# Interface edits in a minibinder against a Flavobacterium leucine-rich repeat protein

The target is a leucine-rich repeat protein from Flavobacterium, or possibly one domain of it.

Target sequence: FYAPNLAGSIAGESFKGCTALNEFTVGPIASIGVSCFSGCSSLTSLILNDVISIGANSFYNCTSINNINLRALTICGDTTASNNVFWGIKLGCNIIVPVSLQTANAGAPDGDLVYAQNSRNAIINYT

Starting binder sequence: GDDDDDSPEAVADFAEIAKEDIEVLASKIDKAKAKGPLSPKQKRNLRRQFKVLRDAMMNSALNGRAFKKAYKTDPEFKALFDDLVAKVKALQ

Folding the sequences together gives this model.
């Protein structure tokens, strides 16, 4: 998927079940809806430089994803518990998020990042 | 739908990931114990990791039904999950 001038928001479930999706390039997208990339099992990398918020289950069963850059992210699910945003991502996935998410859960890390780090051995780079 | 969460395919996909996650945490517990007696802080951290994983498997809208079905119908999943629970209980 190549739409470098696409801006605004991506509605929930827009790419749900797109098992052949392997590349995703967009313009300044601010929000990603619930389950947007759920089941994108061929997606290996996602760089969303302008995304501020992502919904629950957004990368649910993205089983090939090993690089996620969400450098502007401030809202990941509901911040407190895991909302399965990263359920089933590739073991050892690299995730880039702002340092604000390291304390977003009342001084503790965001619940989805805790799941990714602890259960999927994700490498979280807080920037 | 509810039926999408516990179809045979959804249950199989869930179980594949969940077995991996269970094995990762079980391995972390075993490796930590092999290094010597665990401190109270280490025990609390490992129990917290289990709570996060359990909640991701059981309490989510997408996984909760698949967990119940897998626990009932997949003997390997049941055995792995029960073993992890036993390891976590031994951390007290």
């Amino acid at each position: 998927f190549y739409a470098p001038n696409l801006a605004g928001s991506i509605a929930g479930e827009s790419f749900k079940g797109c098992t052949a999706l392997n590349e995703f390039t967009v313009g300044p997208i601010a929000s990603i809806g619930v389950s947007c990339f759920s089941g994108c099992s061929s997606l290996t990398s996602l760089i969303l430089n302008d995304v501020i918020s992502i919904g629950a289950n957004s990368f649910y069963n993205c089983t090939s994803i090993n690089n996620i850059n969400l450098r502007a992210l401030t809202i990941c699910g509901d911040t407190t518990a895991s909302n399965n945003v990263f359920w089933g991502i590739k073991l050892g996935c690299n995730i880039i998020v702002p340092v604000s998410l390291q304390t977003a859960n009342a001084g503790a890390p965001d619940g989805d990042l805790v799941y990714a780090q602890n259960s999927r051995n994700a490498i979280i780079n807080y920037t | 739908g509810d039926d999408d969460d516990d179809s045979p395919e959804a249950v199989a996909d869930f179980a594949e990931i969940a077995k991996e996650d269970i094995e990762v945490l079980a391995s972390k517990i075993d490796k930590a114990k092999a290094k010597g007696p665990l401190s109270p802080k280490q025990k609390r951290n490992l129990r917290r990791q289990f709570k996060v994983l359990r909640d991701a498997m059981m309490n989510s809208a997408l996984n909760g039904r698949a967990f119940k079905k897998a626990y009932k119908t997949d003997p390997e999943f049941k055995a792995l999950f029960d073993d992890l629970v036993a390891k976590v209980k031994a951390l007290q």

All structures and effects on binding described here come from prediction, and are plausible estimates rather than measurements.

1. The first variant applies A18P and Q49V to the starting design, the initial incumbent. A18, in helix 1, rests against target W87, and Q49, in helix 2, against target N118. Computed binding goes down sharply, and neither edit is kept. The binder has no reliable placement on the target. Proline lacks the backbone NH that helical hydrogen bonding needs and may distort helix 1 beside W87, although the shorter side chain at 49 could also contribute.

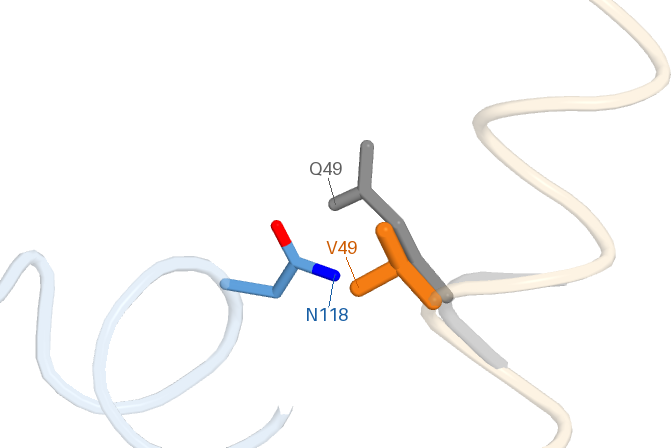
Q49V near target N118, overlaid on the incumbent's pose, with the old side chain gray, the new one orange and the target's residues blue. Dashes in these pictures mark polar contacts in a single prediction; the text goes by what most predictions agree on, which may be fewer bonds.

2. I17G removes a helix 1 side chain that lies against target W87 and G88, while S60N replaces a loop serine hydrogen-bonded to target N84. The pair is predicted to be severely damaging and is discarded. No well-defined complex emerges. Glycine plausibly costs both packing and helix stability, and asparagine may not fit where serine did.

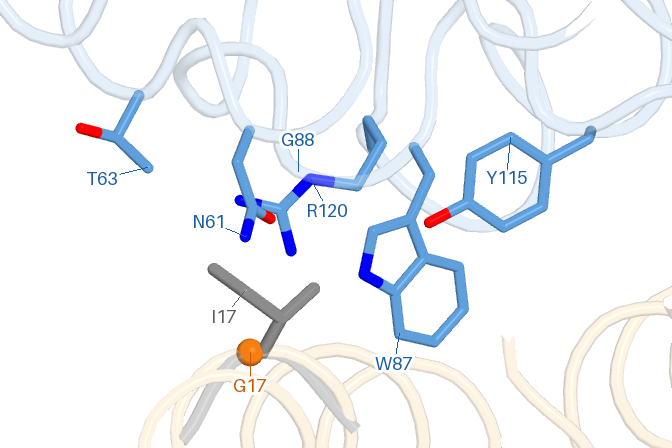
I17G, superposed on the incumbent's pose, near target W87 and G88.

3. E20G and D21N neutralize two helix 1 acids that form salt bridges with target R120. D21 also touches target Y115 and S119 and hydrogen-bonds to the tyrosine. The edits are predicted to be tolerated, but bring no gain, so the incumbent stays. G20 makes little contact, whereas N21 retains the interactions with Y115 and S119 and hydrogen-bonds to R120. Binder V24 gains packing against target S119 and N121. The salt bridges appear replaceable when other contacts compensate.

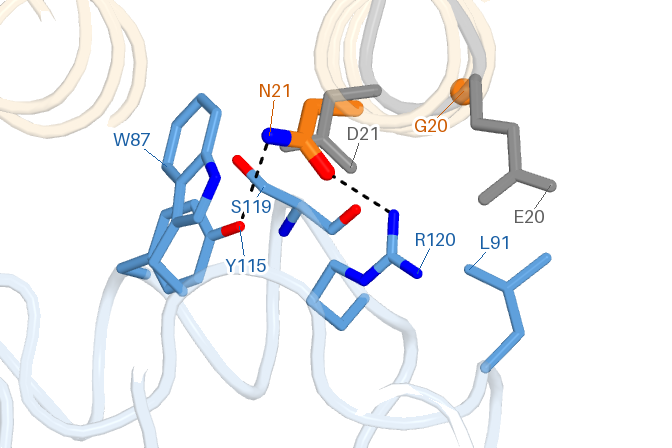
D21N and E20G beside target Y115, S119 and R120.

4. A18M and E20Y enlarge two helix 1 residues, the alanine against target W87 and the glutamate paired with target R120. Computed binding goes down steeply, and the incumbent stands. The binder's position is too uncertain for contacts to be read. Since glycine is tolerated at 20 in variant 3, crowding by either new side chain seems likelier than loss of charge alone.

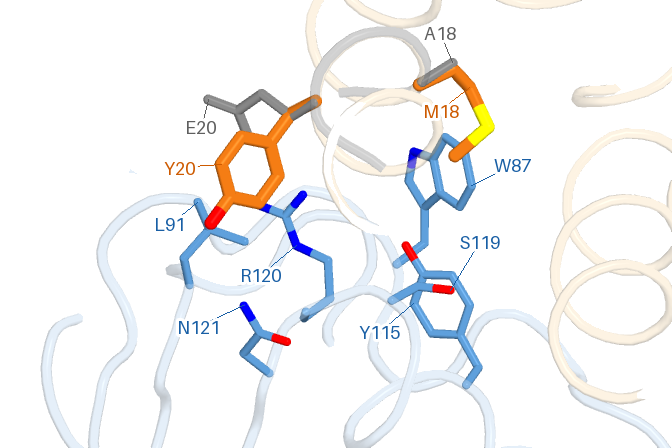
E20Y and A18M, laid onto the incumbent's pose, near target W87 and R120.

5. This variant combines F14I in helix 1 with A56G in helix 2. Both original residues contact target W87; A56 also touches target Y115 and bonds through its backbone to target N84. The combination is predicted to be strongly damaging and is dropped. It yields no dependable binding arrangement. Each edit removes nonpolar surface around the tryptophan, and glycine may also loosen helix 2, so either could be responsible.

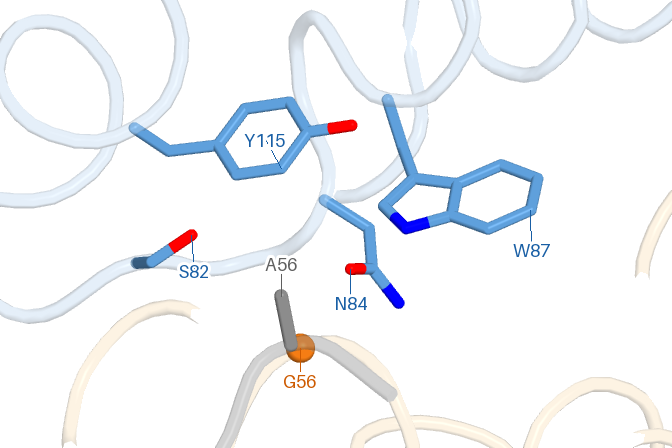
A56G with target S82, N84, W87 and Y115.

6. In helix 1, I17E puts an acid in place of the isoleucine on target W87 and G88, and V24Y enlarges a valine that only grazes target L91, N118, S119 and N121. Computed binding goes down, leaving the incumbent in place. The binder docks differently, with E17 against target N5 and Y24 against target Y2. A charge beside W87, or a bulky ring at 24, may disfavor the original site.

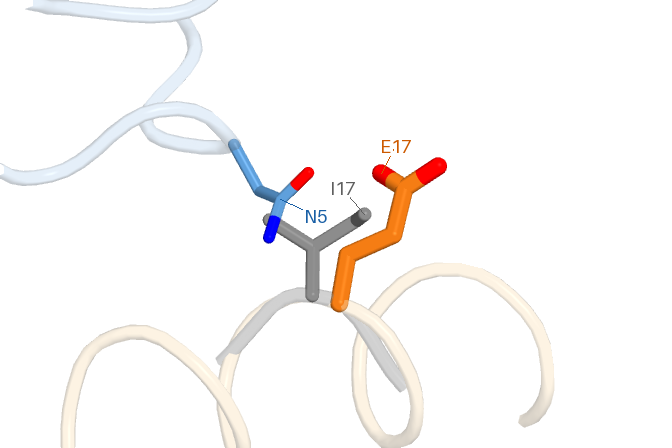
I17E near target N5, with the incumbent laid onto the variant's pose.

7. E20K reverses the charge facing target R120, and A56V enlarges the helix 2 alanine that meets target N84, W87 and Y115. Together they are predicted to be damaging, and neither is retained. K20 barely reaches the target, while V56 preserves the alanine's packing and backbone hydrogen bond. Repulsion between lysine and arginine is a reasonable explanation, though a β-branched valine could also strain the helix.

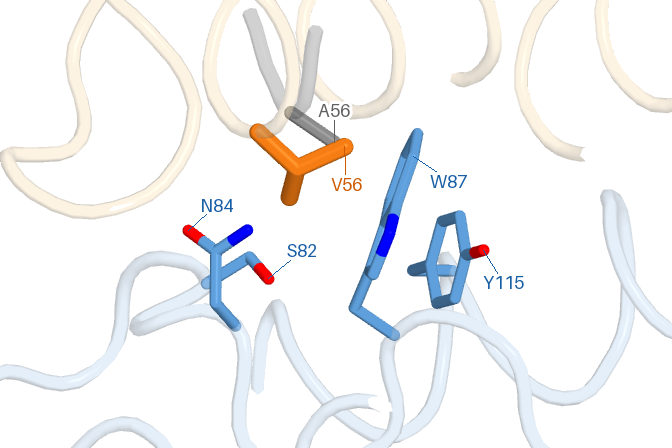
A56V among target N84, W87 and Y115.

8. V24I adds a carbon to the helix 1 valine that skims target L91, N118, S119 and N121. L62I reshapes a loop residue lying on target N57 and Y60. Computed binding goes up, and this variant becomes the incumbent. Both isoleucines have the same partners as their predecessors, so the contacts do not explain the gain. A subtly better fit at either site is possible.

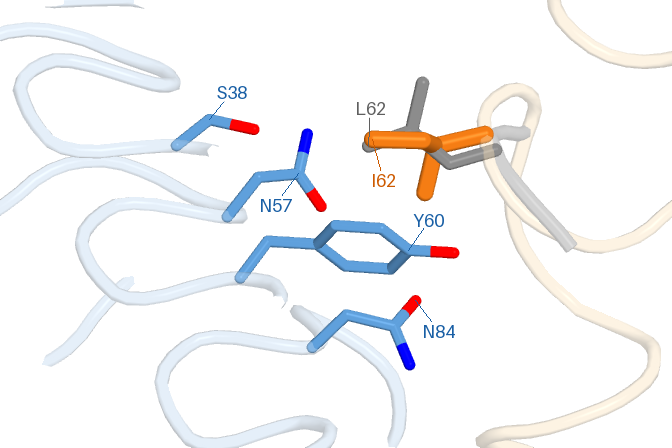
L62I beside target N57, Y60 and N84.

9. I17A and D21S shorten two helix 1 side chains: I17 covers target W87 and G88, and D21 engages target Y115, S119 and R120. Computed binding is essentially unchanged, and the edits are not adopted. A17 still touches W87 and bonds to R120 through its backbone. S21 hydrogen-bonds to R120 and the backbone of S119, and binder I24 settles against target N121. These contacts may offset those given up.

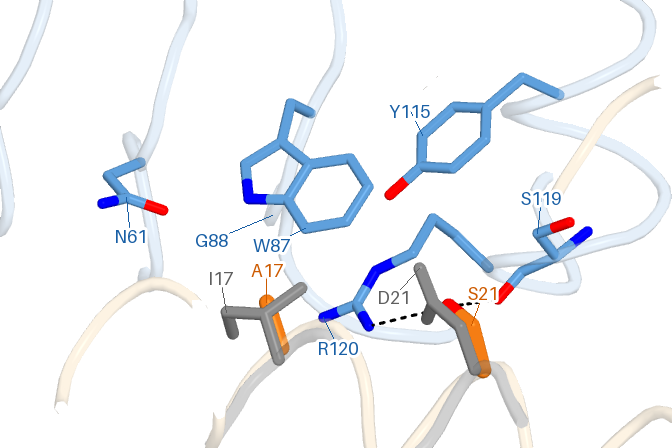
D21S and I17A with target W87, Y115, S119 and R120.

10. I17A, again trimming the contact with target W87 and G88, is paired with V52D, which replaces a helix 2 valine seated on target V114 and Y115. This pairing is predicted to be highly damaging and is rejected. A17 keeps W87, but D52 scarcely touches the target, and binder D21 loses its packing on Y115. Because I17A is tolerated in variant 9, suspicion falls mainly on V52D: a carboxylate is costly to strip of water against a nonpolar patch.

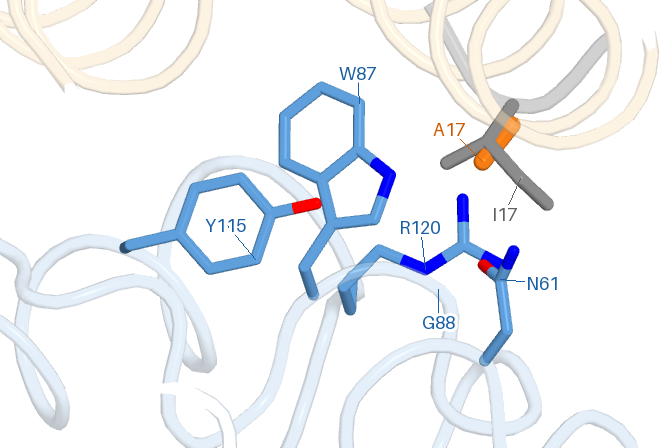
I17A near target W87, G88 and Y115.

11. I17Q makes the residue over target W87 and G88 polar, and R48E reverses a helix 2 charge that has no persistent target contact. The changes are predicted to be tolerated, without displacing the incumbent. Q17 lies against the same two residues, presumably using its methylene groups as a substitute for isoleucine. E48 remains unengaged, which may explain why its charge matters little.

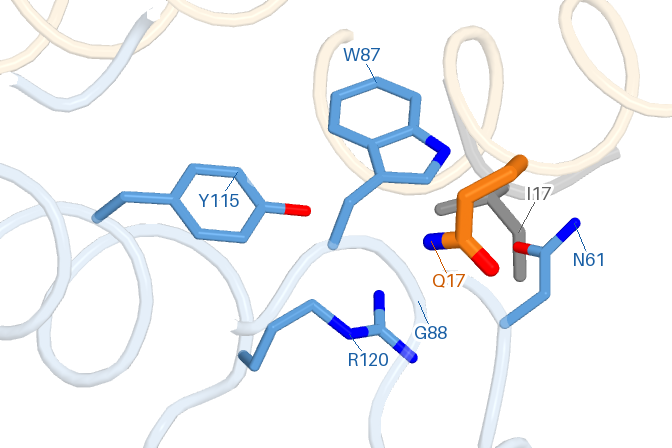
I17Q alongside target N61, W87 and G88.

12. D21S and L25S introduce two serines into helix 1. D21 contacts target Y115, S119 and R120, whereas L25 has no consistent partner on the target. The variant is predicted to be advantageous and takes over as incumbent. S21 sits against S119 and hydrogen-bonds to its backbone. Binder I24 gains target N121, and binder D3 forms a salt bridge with target K16, albeit near the like-charged target E13; binder K28 loses its bond to the backbone of target N118. A small residue at 21 may let the helix seat differently. However, D21S brings no net gain in variant 9, so either L25S helps indirectly or I17A masks a benefit there.

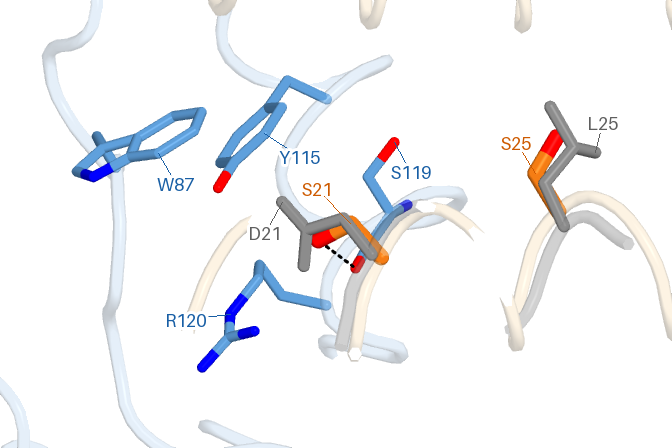
D21S and L25S with target Y115, S119 and R120.

13. I17Q, at the contact with target W87 and G88, now accompanies N63Q. Binder N63, in helix 3, hydrogen-bonds to target Y60 and nestles against Y60 and W87. Computed binding goes down markedly, and both edits are set aside. Q63 keeps those interactions, and Q17 adds hydrogen bonds to target N61 and the G88 backbone, although binder I62 loses contact with target N84. The contacts do not readily explain so large a loss. Given variant 11, the extra length at 63 is the likelier cause, though the incumbent has changed since.

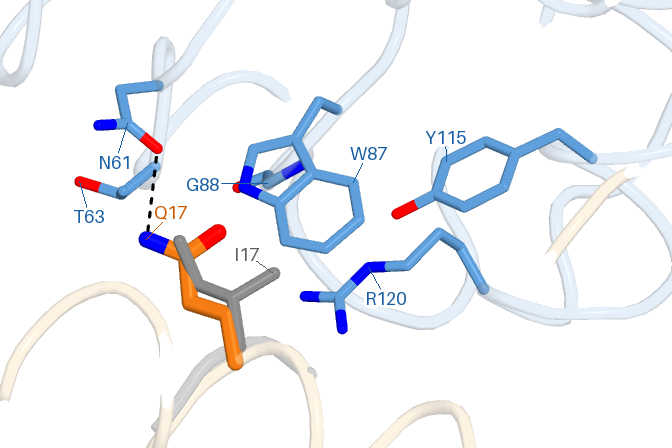
I17Q with target N61, T63, W87 and G88.

14. I62Q makes polar the loop residue resting on target N57, Y60 and N84, while N63L replaces the amide that bonds to target Y60 and touches W87. The outcome is predicted to be severely damaging, so the incumbent remains. No trustworthy pose is obtained. Leucine cannot supply the side-chain hydrogen bond and glutamine is less hydrophobic than isoleucine, so either edit may weaken the hold on Y60.

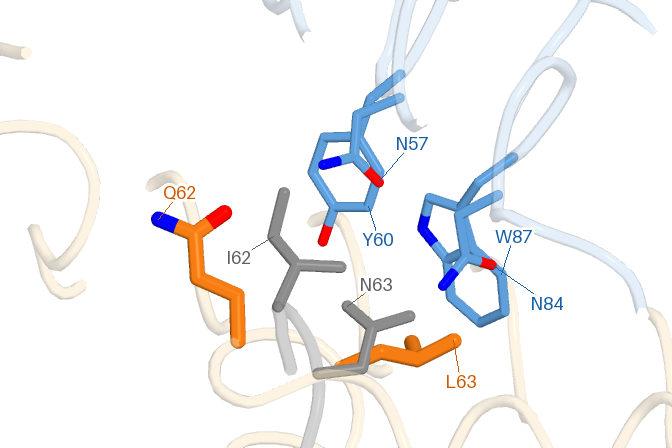
I62Q and N63L, overlaid on the incumbent's pose, near target N57, Y60, N84 and W87.

15. D3F replaces the loop aspartate near target K16 and E13, and S21E lengthens the serine bonded to the backbone of target S119. Computed binding goes down, and neither edit is carried forward. F3 only brushes K16. E21 forms a salt bridge with target R120, hydrogen-bonds to target Y115 and packs broadly, but binder I24 and K28 lose their packing on target N121 and N118, respectively. Glutamate may push this part of helix 1 away, and the missing K16 salt bridge may also count.

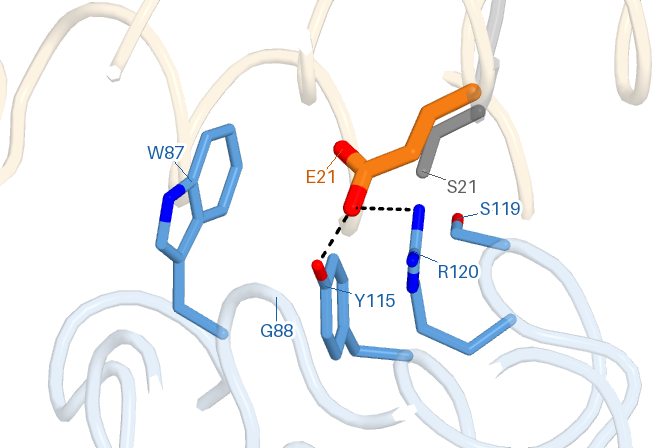
S21E among target W87, Y115, S119 and R120.

16. E20Q neutralizes the partner of target R120, and M57L branches a helix 2 side chain that leans on target W87. Computed binding goes down by a wide margin, and the incumbent is retained. The binder shifts: neither new residue holds a steady target contact, and the links from D3 to target K16 and Q49 to target N118 are lost. Leucine may fail to follow the tryptophan's surface as flexible methionine does, or E20's charge may matter more now that position 21 is neutral.

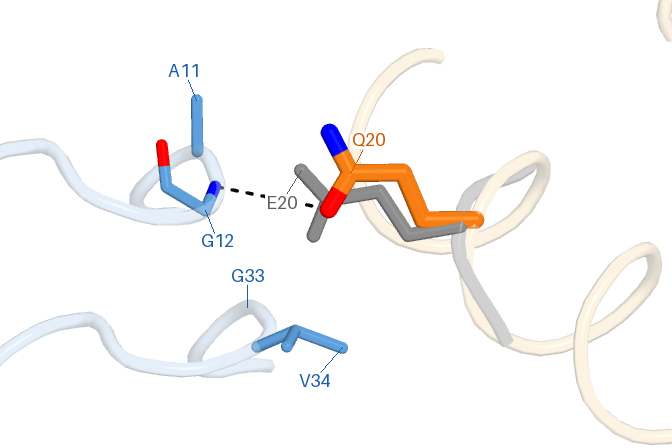
E20Q with target A11, G12, G33 and V34, the incumbent superposed on the variant's pose.

17. I17Y and N63H place aromatic rings at two sites bordering target W87, where I17 also touches target G88 and N63 bonds to target Y60. The pair is predicted to be damaging and is not kept. Y17 additionally reaches target T63, and H63 preserves the asparagine's contacts. However, binder A56 loses its packing on W87, and D3 its salt bridge with target K16. The larger rings may prop the binder away from its earlier fit.

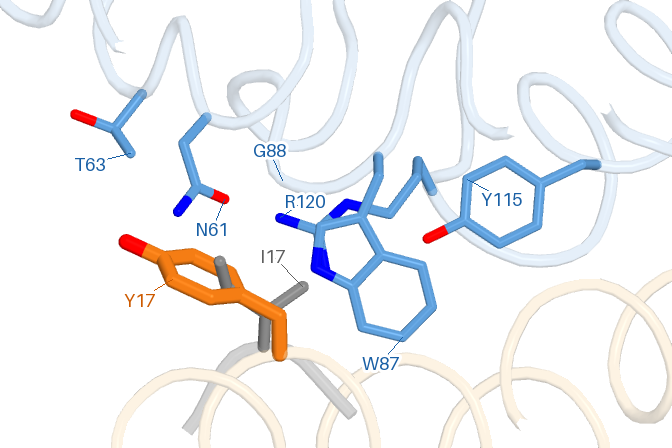
I17Y beside target T63, W87 and G88.

18. E20K and K28R both alter helix 1, where E20 pairs with target R120, and K28 lies on target N118 and hydrogen-bonds to target N121. Computed binding goes down drastically, and the incumbent is unchanged. The binder cannot be placed with confidence. Both variants containing E20K lose ground, consistent with repulsion from R120, but neither isolates that edit, and the bulkier arginine at 28 may add to the loss.

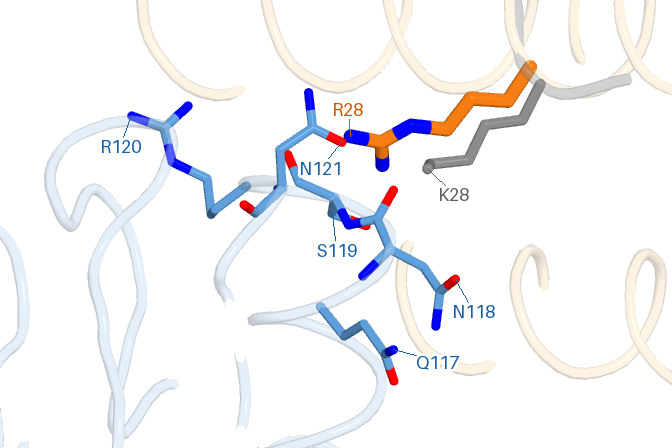
K28R, laid onto the incumbent's pose, near target N118 and N121.

The best design overall is variant 12, which carries D21S, V24I, L25S and L62I. Its computed binding is far better than that of the starting design, and its interface is predicted with confidence.

Final binder sequence: GDDDDDSPEAVADFAEIAKESIEISASKIDKAKAKGPLSPKQKRNLRRQFKVLRDAMMNSAINGRAFKKAYKTDPEFKALFDDLVAKVKALQ

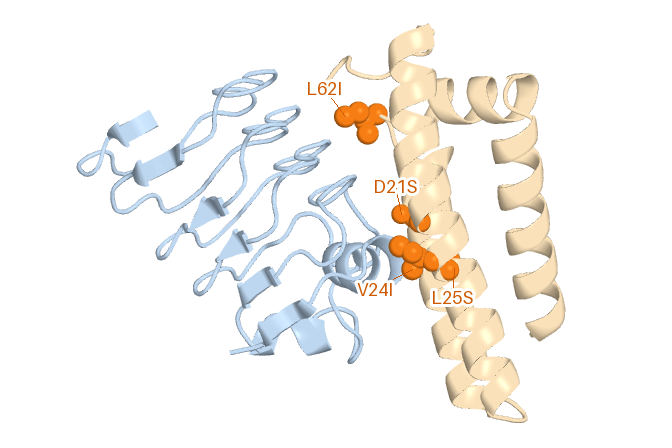
The final complex, with the target pale blue, the binder pale orange and the side chains changed by D21S, V24I, L25S and L62I as orange spheres.

The predictions favor a binder that surrounds target W87 with closely fitting, mostly nonpolar side chains: F14, I17 and M57, with small alanines at 18 and 56. Position 17 has some latitude, accepting alanine or glutamine in certain combinations. Nearby, hydrophobic V52 covers target V114 and Y115, and binder L53 adds to the packing on Y115. Around target Y60 and N84, the preferred binder residues are a hydrogen-bonding serine at 60, isoleucine at 62 and a compact asparagine at 63.

Along target residues N118 to N121, the favored arrangement is more polar. Binder E20 pairs with R120, a small serine at 21 bonds to the S119 backbone, and I24 and K28 meet N121, with serine at 25 outside the interface. Because the edits come in pairs, these individual preferences remain inferences. The predictions argue against proline, glycine or added bulk around target W87, an acid at binder position 52, and a positive charge facing target R120. They also give little reward for extra hydrogen bonds when existing packing is lost.